Picture an arginine on a helix of our target, with two tyrosines and an aspartate of an antibody gathered around it. The target is coenzyme PQQ synthesis protein D, or PqqD, from Micrococcaceae, possibly just one domain of it, and the binder is an antibody Fv.

Here is the target: MRKNTTRTVEAGDVFQPSPKITFNVDDDGVTVFDARGGTYWRGNATAADVMAAIEQNLQVGDVVDKISESYGVDPHRVRRDVHALIGELQQSGIIRRVSL

And here is the starting design: VH: DVQLQESGPSLVKPSQTLSLTCSVTGDFSISPMWSWIRKFPGNRLEYMGYVLGKEEKDYNPSLKSRISITRDTSKNQYYLDLNSVTTEDTATYYCANTGRGYWGQGTLVTVSA VL: DIVLTQSPATLSVTPGNSVSLSCRASQSVDSYLHWYQQKSHESPRLLIKFAKTLESGIPSRFSGSGSGTDFTLSINSVETEDFGMYFCQQGYDSPWTFGGGTKLEIK

Every structure and every effect on binding that we discuss is a computed estimate, and none has been measured. Numbering runs sequentially along each chain, and residues labelled heavy-chain or light-chain belong to the antibody.

That arginine is the target's Arg79. The light chain meets it and reaches across to the target's Glu10, Ala11 and the stretch from Gln59 to Asp62. The heavy chain covers the target from Glu69 to Arg77. We compare each candidate with the working design, the best one so far.

We begin with heavy-chain Arg100His and light-chain Tyr32Ala. Against the target, this form is predicted to perform far worse than the starting design. The arginine made a salt bridge with the target's Glu69, while the tyrosine lay against Ala11, Gly61, Arg79 and His83 and hydrogen-bonded to that histidine. The candidate has no reliable docked position. Losing either the charge or the ring could matter, and we cannot separate them.

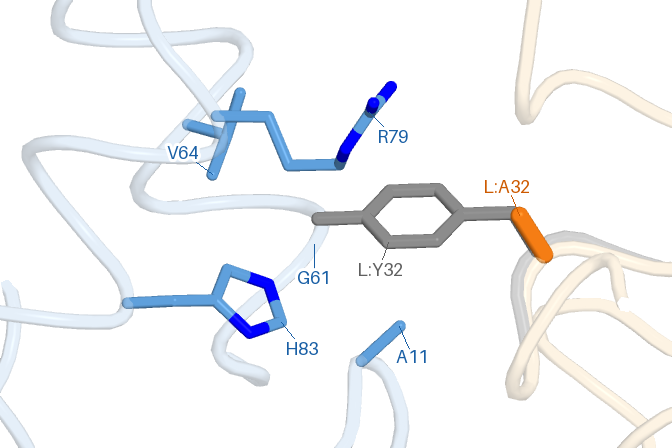
Light-chain Tyr32Ala is overlaid on the earlier pose near target Ala11, Gly61, Arg79 and His83, with the old side chain gray, the new one orange and target residues blue. Only one of the repeated predictions is pictured each time, with dashes for its possible hydrogen bonds; the text counts only contacts that most of the models share.

Heavy-chain Lys54Asp with light-chain Ser31Ala may render the binder more potent at binding the target. Heavy-chain position 54 has no lasting contact either way. The light-chain serine gives up a hydrogen bond to the target's Glu10, and the alanine rests on Ala11, a reasonable match of small nonpolar groups. Heavy-chain Ser31 also gains a hydrogen bond to Glu69. Neither mutation can take sole credit, and both enter the working design.

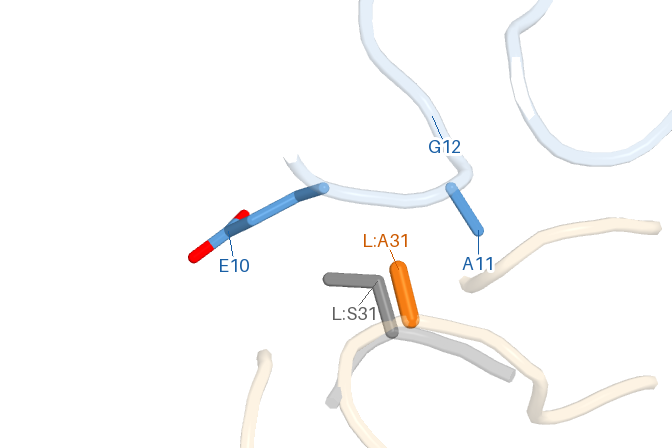
Light-chain Ser31Ala is shown beside target Glu10, Ala11 and Gly12.

Once light-chain Tyr32Phe and Tyr92His are made, the predicted interaction is severely undermined. Phenylalanine lacks the hydroxyl available for bonding to the target's His83. Light-chain Tyr92 lay against Arg79 and hydrogen-bonded to it through its own backbone, and histidine offers a smaller, more polar ring. No convincing pose emerges, and either change could be responsible.

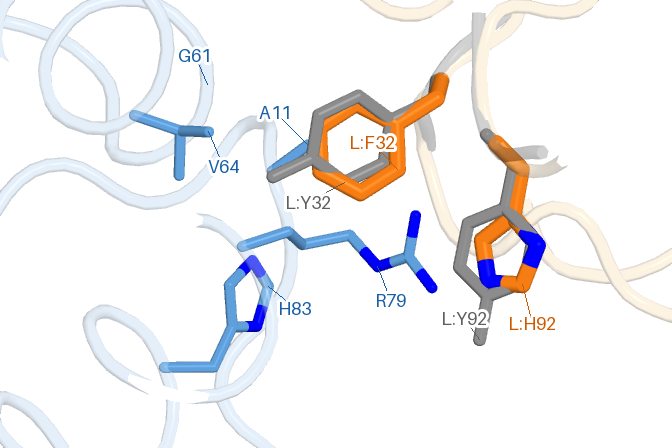
Light-chain Tyr32Phe and Tyr92His are overlaid on the earlier pose near target Ala11, Arg79 and His83.

For the heavy-chain Leu52Glu variant, we'd expect binding to be much weaker than the working design's. The leucine covered the target's Gly72 and Val73, and with glutamate the antibody finds no dependable placement. Presumably a charge is unwelcome on this nonpolar patch, especially with the target's acidic Glu69 and Asp74 nearby.

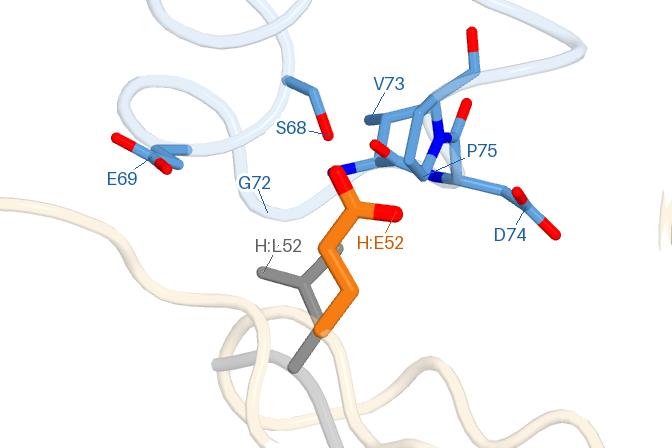
Heavy-chain Leu52Glu is overlaid on the earlier pose near target Glu69, Gly72, Val73 and Asp74.

Against the target, the light-chain Tyr92Lys form is predicted to perform far worse than the working design. A flexible, positive side chain replaces the ring that lay against the target's Arg79, and the docking becomes uncertain. We might suspect repulsion between the two charges, or the loss of the ring itself.

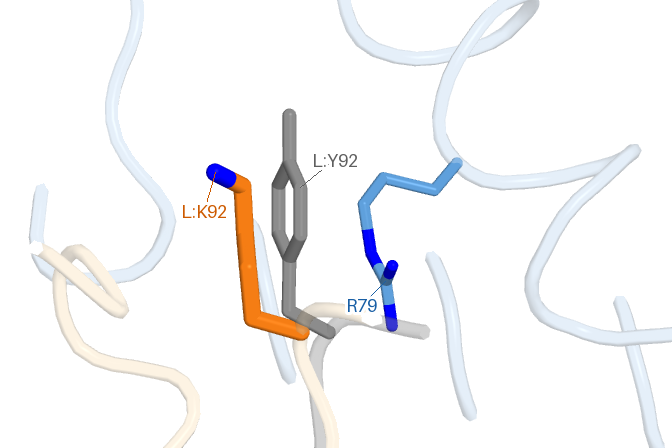
Light-chain Tyr92Lys is shown with target Arg79.

Light-chain Tyr92Glu may render the binder far less potent at binding the target. Glutamate could in principle pair with the target's Arg79, yet again no trustworthy pose appears. Since both charges fare badly, the likelier common cause is the missing tyrosine ring, a broad surface for the arginine to lie on.

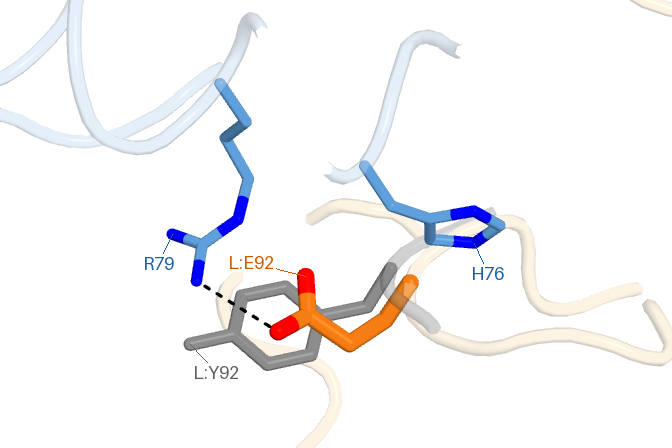
Light-chain Tyr92Glu is shown with target His76 and Arg79.

Once heavy-chain Arg100Asn is made, the modelled interaction is undermined. In the working design this arginine now only grazes the target's Glu69, and asparagine keeps no regular contact. So little contact hardly explains the loss, though a positive charge may help at a distance from the target's Asp62, Asp65 and Glu69.

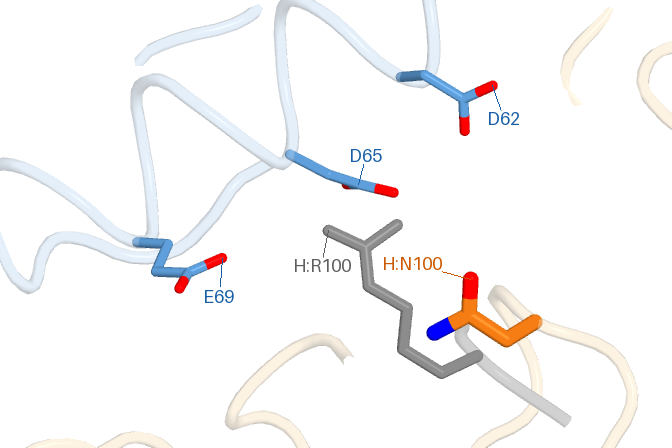
Heavy-chain Arg100Asn is shown with target Asp62, Asp65 and Glu69.

For the light-chain Phe50Ser variant, we'd expect much weaker binding than the working design's. The phenylalanine spanned the target's Ala11, Gln59, Gly61 and Asp62, and the serine version has no well-defined pose. Glycine and alanine leave room for a flat ring to come close, and serine is probably too small to fill that space.

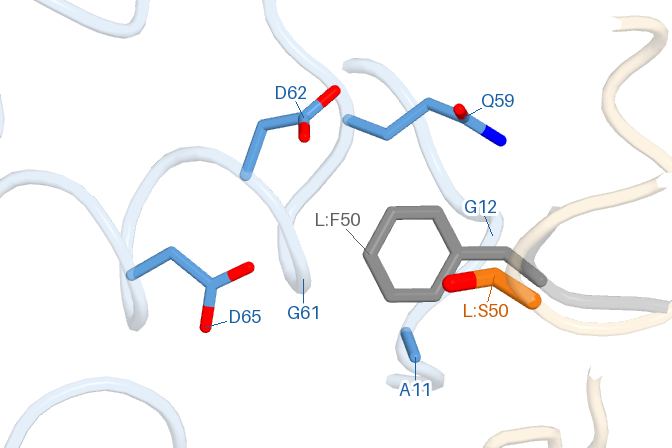
Light-chain Phe50Ser is overlaid on the earlier pose near target Ala11, Gln59, Gly61 and Asp62.

Against the target, the heavy-chain Pro32Asn form is predicted to perform far better than the working design. Proline simply rested against the target's Glu69, whereas asparagine hydrogen-bonds to it through the antibody's backbone. Proline has no amide hydrogen to donate, so the gain may owe more to freeing that backbone than to the new side chain. Heavy-chain Tyr50 also settles against Asp74, and we carry this mutation forward.

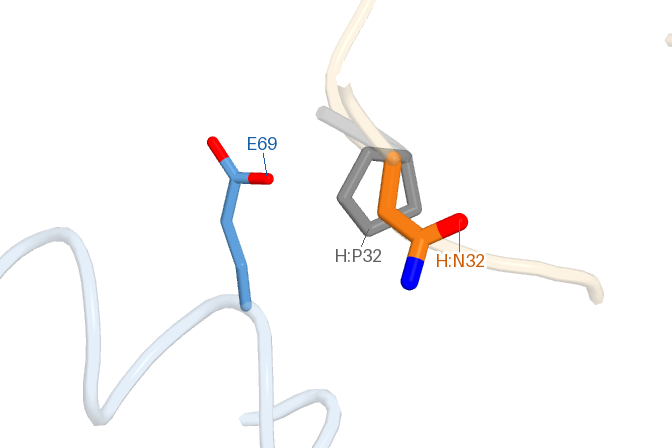
Heavy-chain Pro32Asn is shown with target Glu69.

Heavy-chain Glu56Leu may render the binder less potent at binding the target. The glutamate sat against the target's Asp74, a like charge, but also formed a salt bridge with Arg77. Leucine lies on Gly72 and Val73 instead. Meanwhile heavy-chain Tyr50 stops nestling against Asp74, and light-chain Ser94 leaves His76. The salt bridge seems worth the nearby repulsion.

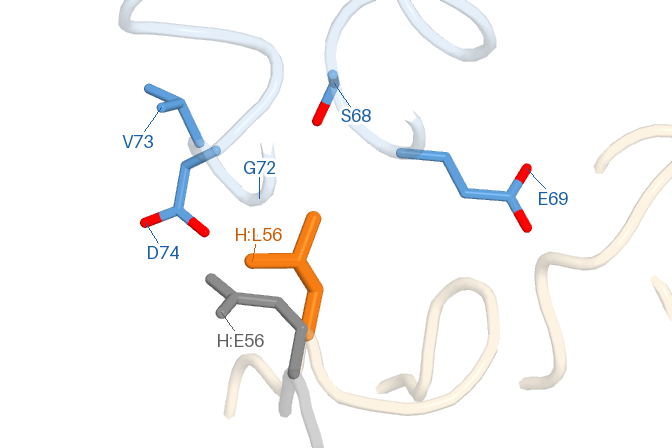
Heavy-chain Glu56Leu is shown near target Gly72, Val73 and Asp74, with the old binder overlaid on the new pose.

Once light-chain Asp30Pro is made, the predicted interaction is badly undermined. The aspartate lay against the target's Glu10 and hydrogen-bonded to the backbone of Ala11. Proline removes a like charge, but its side chain cannot make that bond and may also constrain the loop. The complex has no reliable arrangement.

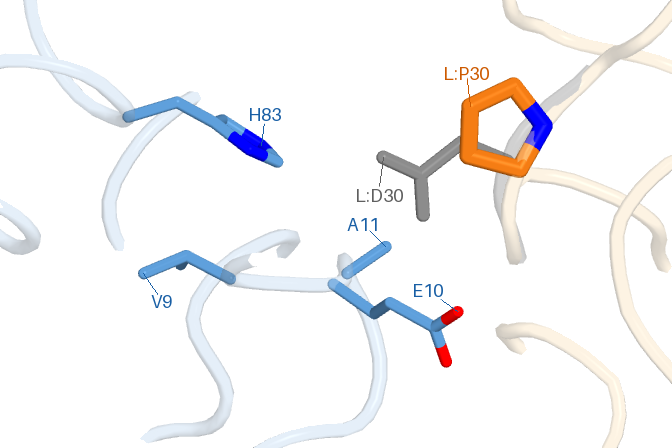
Light-chain Asp30Pro is overlaid on the earlier pose near target Val9, Glu10, Ala11 and His83.

For the variant with heavy-chain Ser31Tyr and light-chain Asp93Thr, we'd expect binding to be far weaker than the working design's. The serine's hydrogen bond to the target's Glu69 becomes a glancing touch from tyrosine, and threonine loses the aspartate's salt bridge to Arg79. Heavy-chain Asn32, Met33 and Asn97 gain hydrogen bonds to Glu69, but heavy-chain Tyr50 and Glu56 no longer press against Asp74. The new bonds apparently do not compensate, and we cannot divide the cost between the mutations.

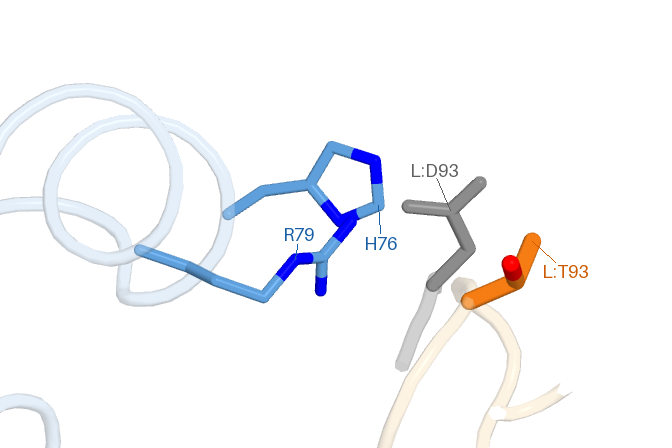
Light-chain Asp93Thr is shown with target His76 and Arg79.

Against the target, the light-chain Gly91Val form is predicted to perform better than the working design. Neither residue keeps a contact with the target, so the contacts offer no explanation. Valine might steady the loop carrying light-chain Tyr92 and Asp93, but that is conjecture. The mutation joins the working design.

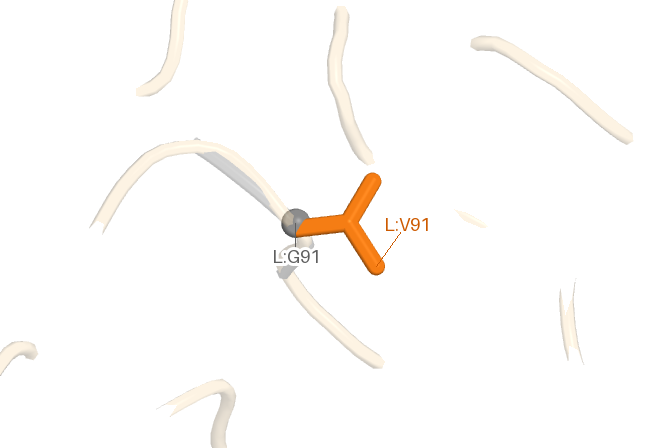
Light-chain Gly91Val is shown, with no target residue close enough to draw.

Heavy-chain Tyr50Lys with light-chain Tyr32Asp may render the binder far less potent at binding the target. The heavy-chain tyrosine both touched and hydrogen-bonded to the target's Asp74, and the light-chain one reached from Ala11 and Gly61 to Arg79 and His83. The new charges look complementary to Asp74 and Arg79, yet no credible pose results. Light-chain Tyr32 has never been changed alone, so its importance remains an inference.

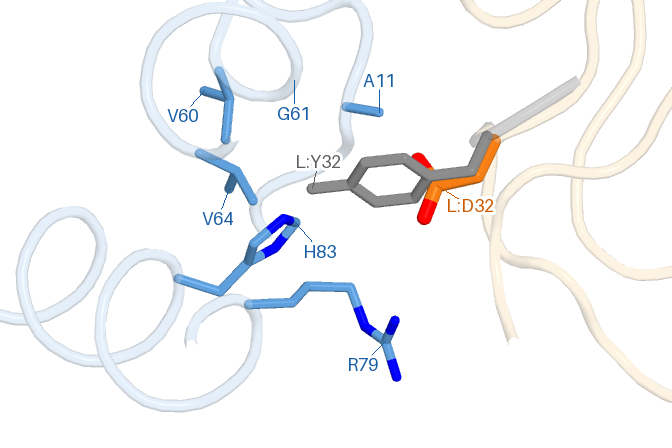
Light-chain Tyr32Asp is overlaid on the earlier pose near target Ala11, Gly61, Arg79 and His83.

Once light-chain Ala31Ile is made, the modelled interaction is sharply undermined. Alanine fitted against the target's Ala11, and with isoleucine the antibody cannot be placed with any assurance. Both are nonpolar, so size is the natural suspect: a branched side chain probably crowds this target loop.

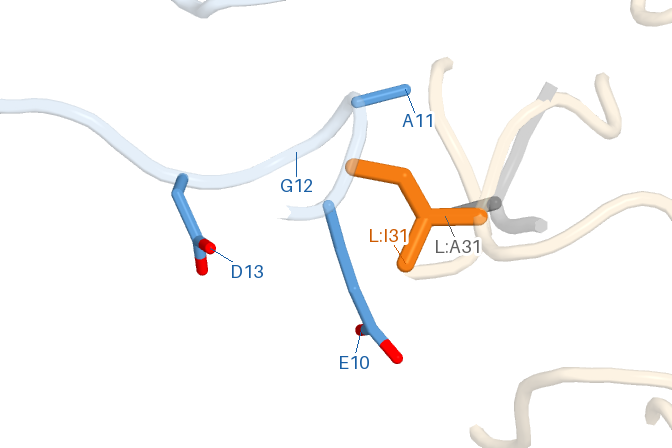
Light-chain Ala31Ile is overlaid on the earlier pose near target Glu10, Ala11, Gly12 and Asp13.

For the light-chain Asp30Met variant, we'd expect much weaker binding than the working design's. Methionine only brushes the target's Val9, Glu10 and His83, and the hydrogen bond to the Ala11 backbone is gone. Across the interface, heavy-chain Asn32 also loses its bond to Glu69, which suggests that the whole antibody sits differently.

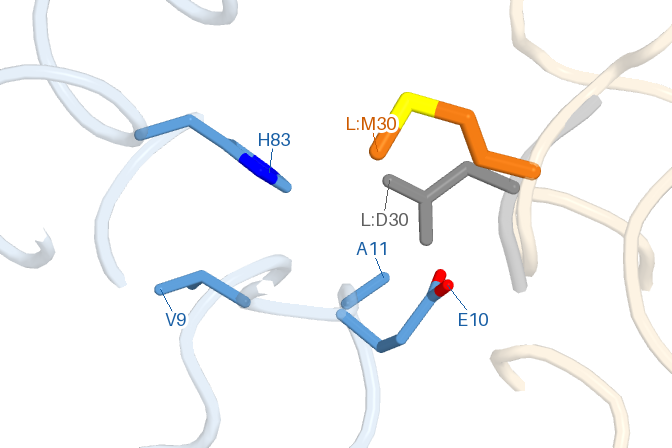
Light-chain Asp30Met is shown with target Val9, Glu10, Ala11 and His83.

Against the target, the light-chain Asp30Thr form is predicted to perform far worse than the working design. Threonine is small and polar, but it holds neither of the aspartate's contacts with the target's Glu10 and Ala11, and heavy-chain Asn32 again lets go of Glu69. Taken with proline and methionine, this suggests that the carboxylate suits the Ala11 backbone particularly well.

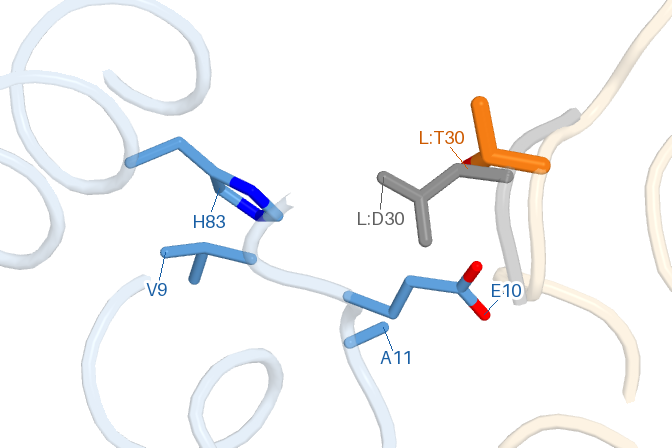
Light-chain Asp30Thr is shown with target Val9, Glu10, Ala11 and His83.

Light-chain Asp93Trp may render the binder less potent at binding the target. The salt bridge with the target's Arg79 gives way to a faint contact with His76. Light-chain Trp96 now leans on His76 and hydrogen-bonds to it, while heavy-chain Tyr50 no longer rests against Asp74. As with threonine here, gains elsewhere seem not to make up for what is lost.

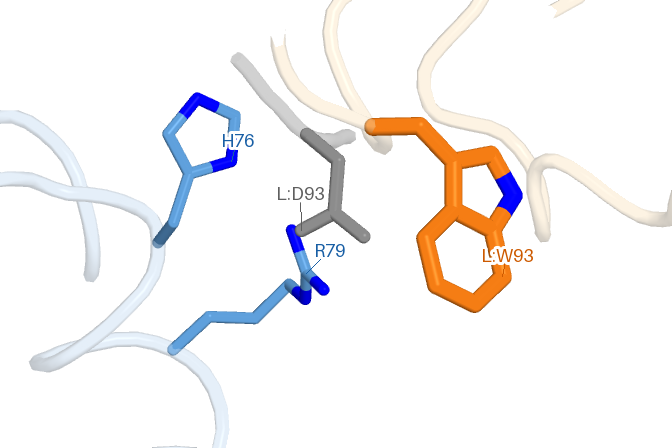
Light-chain Asp93Trp is shown with target His76 and Arg79.

The best design overall therefore carries heavy-chain Pro32Asn and Lys54Asp with light-chain Ser31Ala and Gly91Val. It is predicted to bind far better than the starting design, with a confidently modelled interface.

Here is its sequence: VH: DVQLQESGPSLVKPSQTLSLTCSVTGDFSISNMWSWIRKFPGNRLEYMGYVLGDEEKDYNPSLKSRISITRDTSKNQYYLDLNSVTTEDTATYYCANTGRGYWGQGTLVTVSA VL: DIVLTQSPATLSVTPGNSVSLSCRASQSVDAYLHWYQQKSHESPRLLIKFAKTLESGIPSRFSGSGSGTDFTLSINSVETEDFGMYFCQQVYDSPWTFGGGTKLEIK

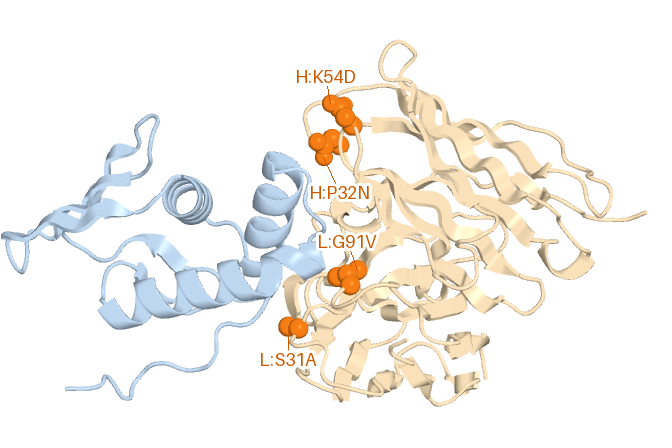
The final complex shows the target in pale blue and the binder in pale orange, with side chains that differ from the start as orange spheres.

So what does this target want? Around its Arg79, the predictions favor a tyrosine at light-chain 92 and a salt-bridging aspartate at light-chain 93. Over its Ala11 and Gly61, they favor rings: phenylalanine at light-chain 50 and, on less direct evidence, tyrosine at light-chain 32. Beside Ala11, they favor aspartate at light-chain 30 to bond to the target's backbone, and something as small as alanine at light-chain 31. Valine at light-chain 91 helps without an evident contact.

On the heavy-chain side, the predictions favor asparagine over proline at 32, with its backbone bonded to the target's Glu69, nonpolar leucine at 52 over Gly72 and Val73, and glutamate at 56 for Arg77. They prefer arginine to asparagine at heavy-chain 100. Heavy-chain Ser31 and Tyr50 bond to Glu69 and Asp74, though neither was tested alone.

What the predictions discourage is trading those rings for small or charged side chains, adding bulk beside the target's Ala11, putting an acid on its Gly72 and Val73 patch, and removing an acid merely because a like charge is near, when it may be making a bond that matters more.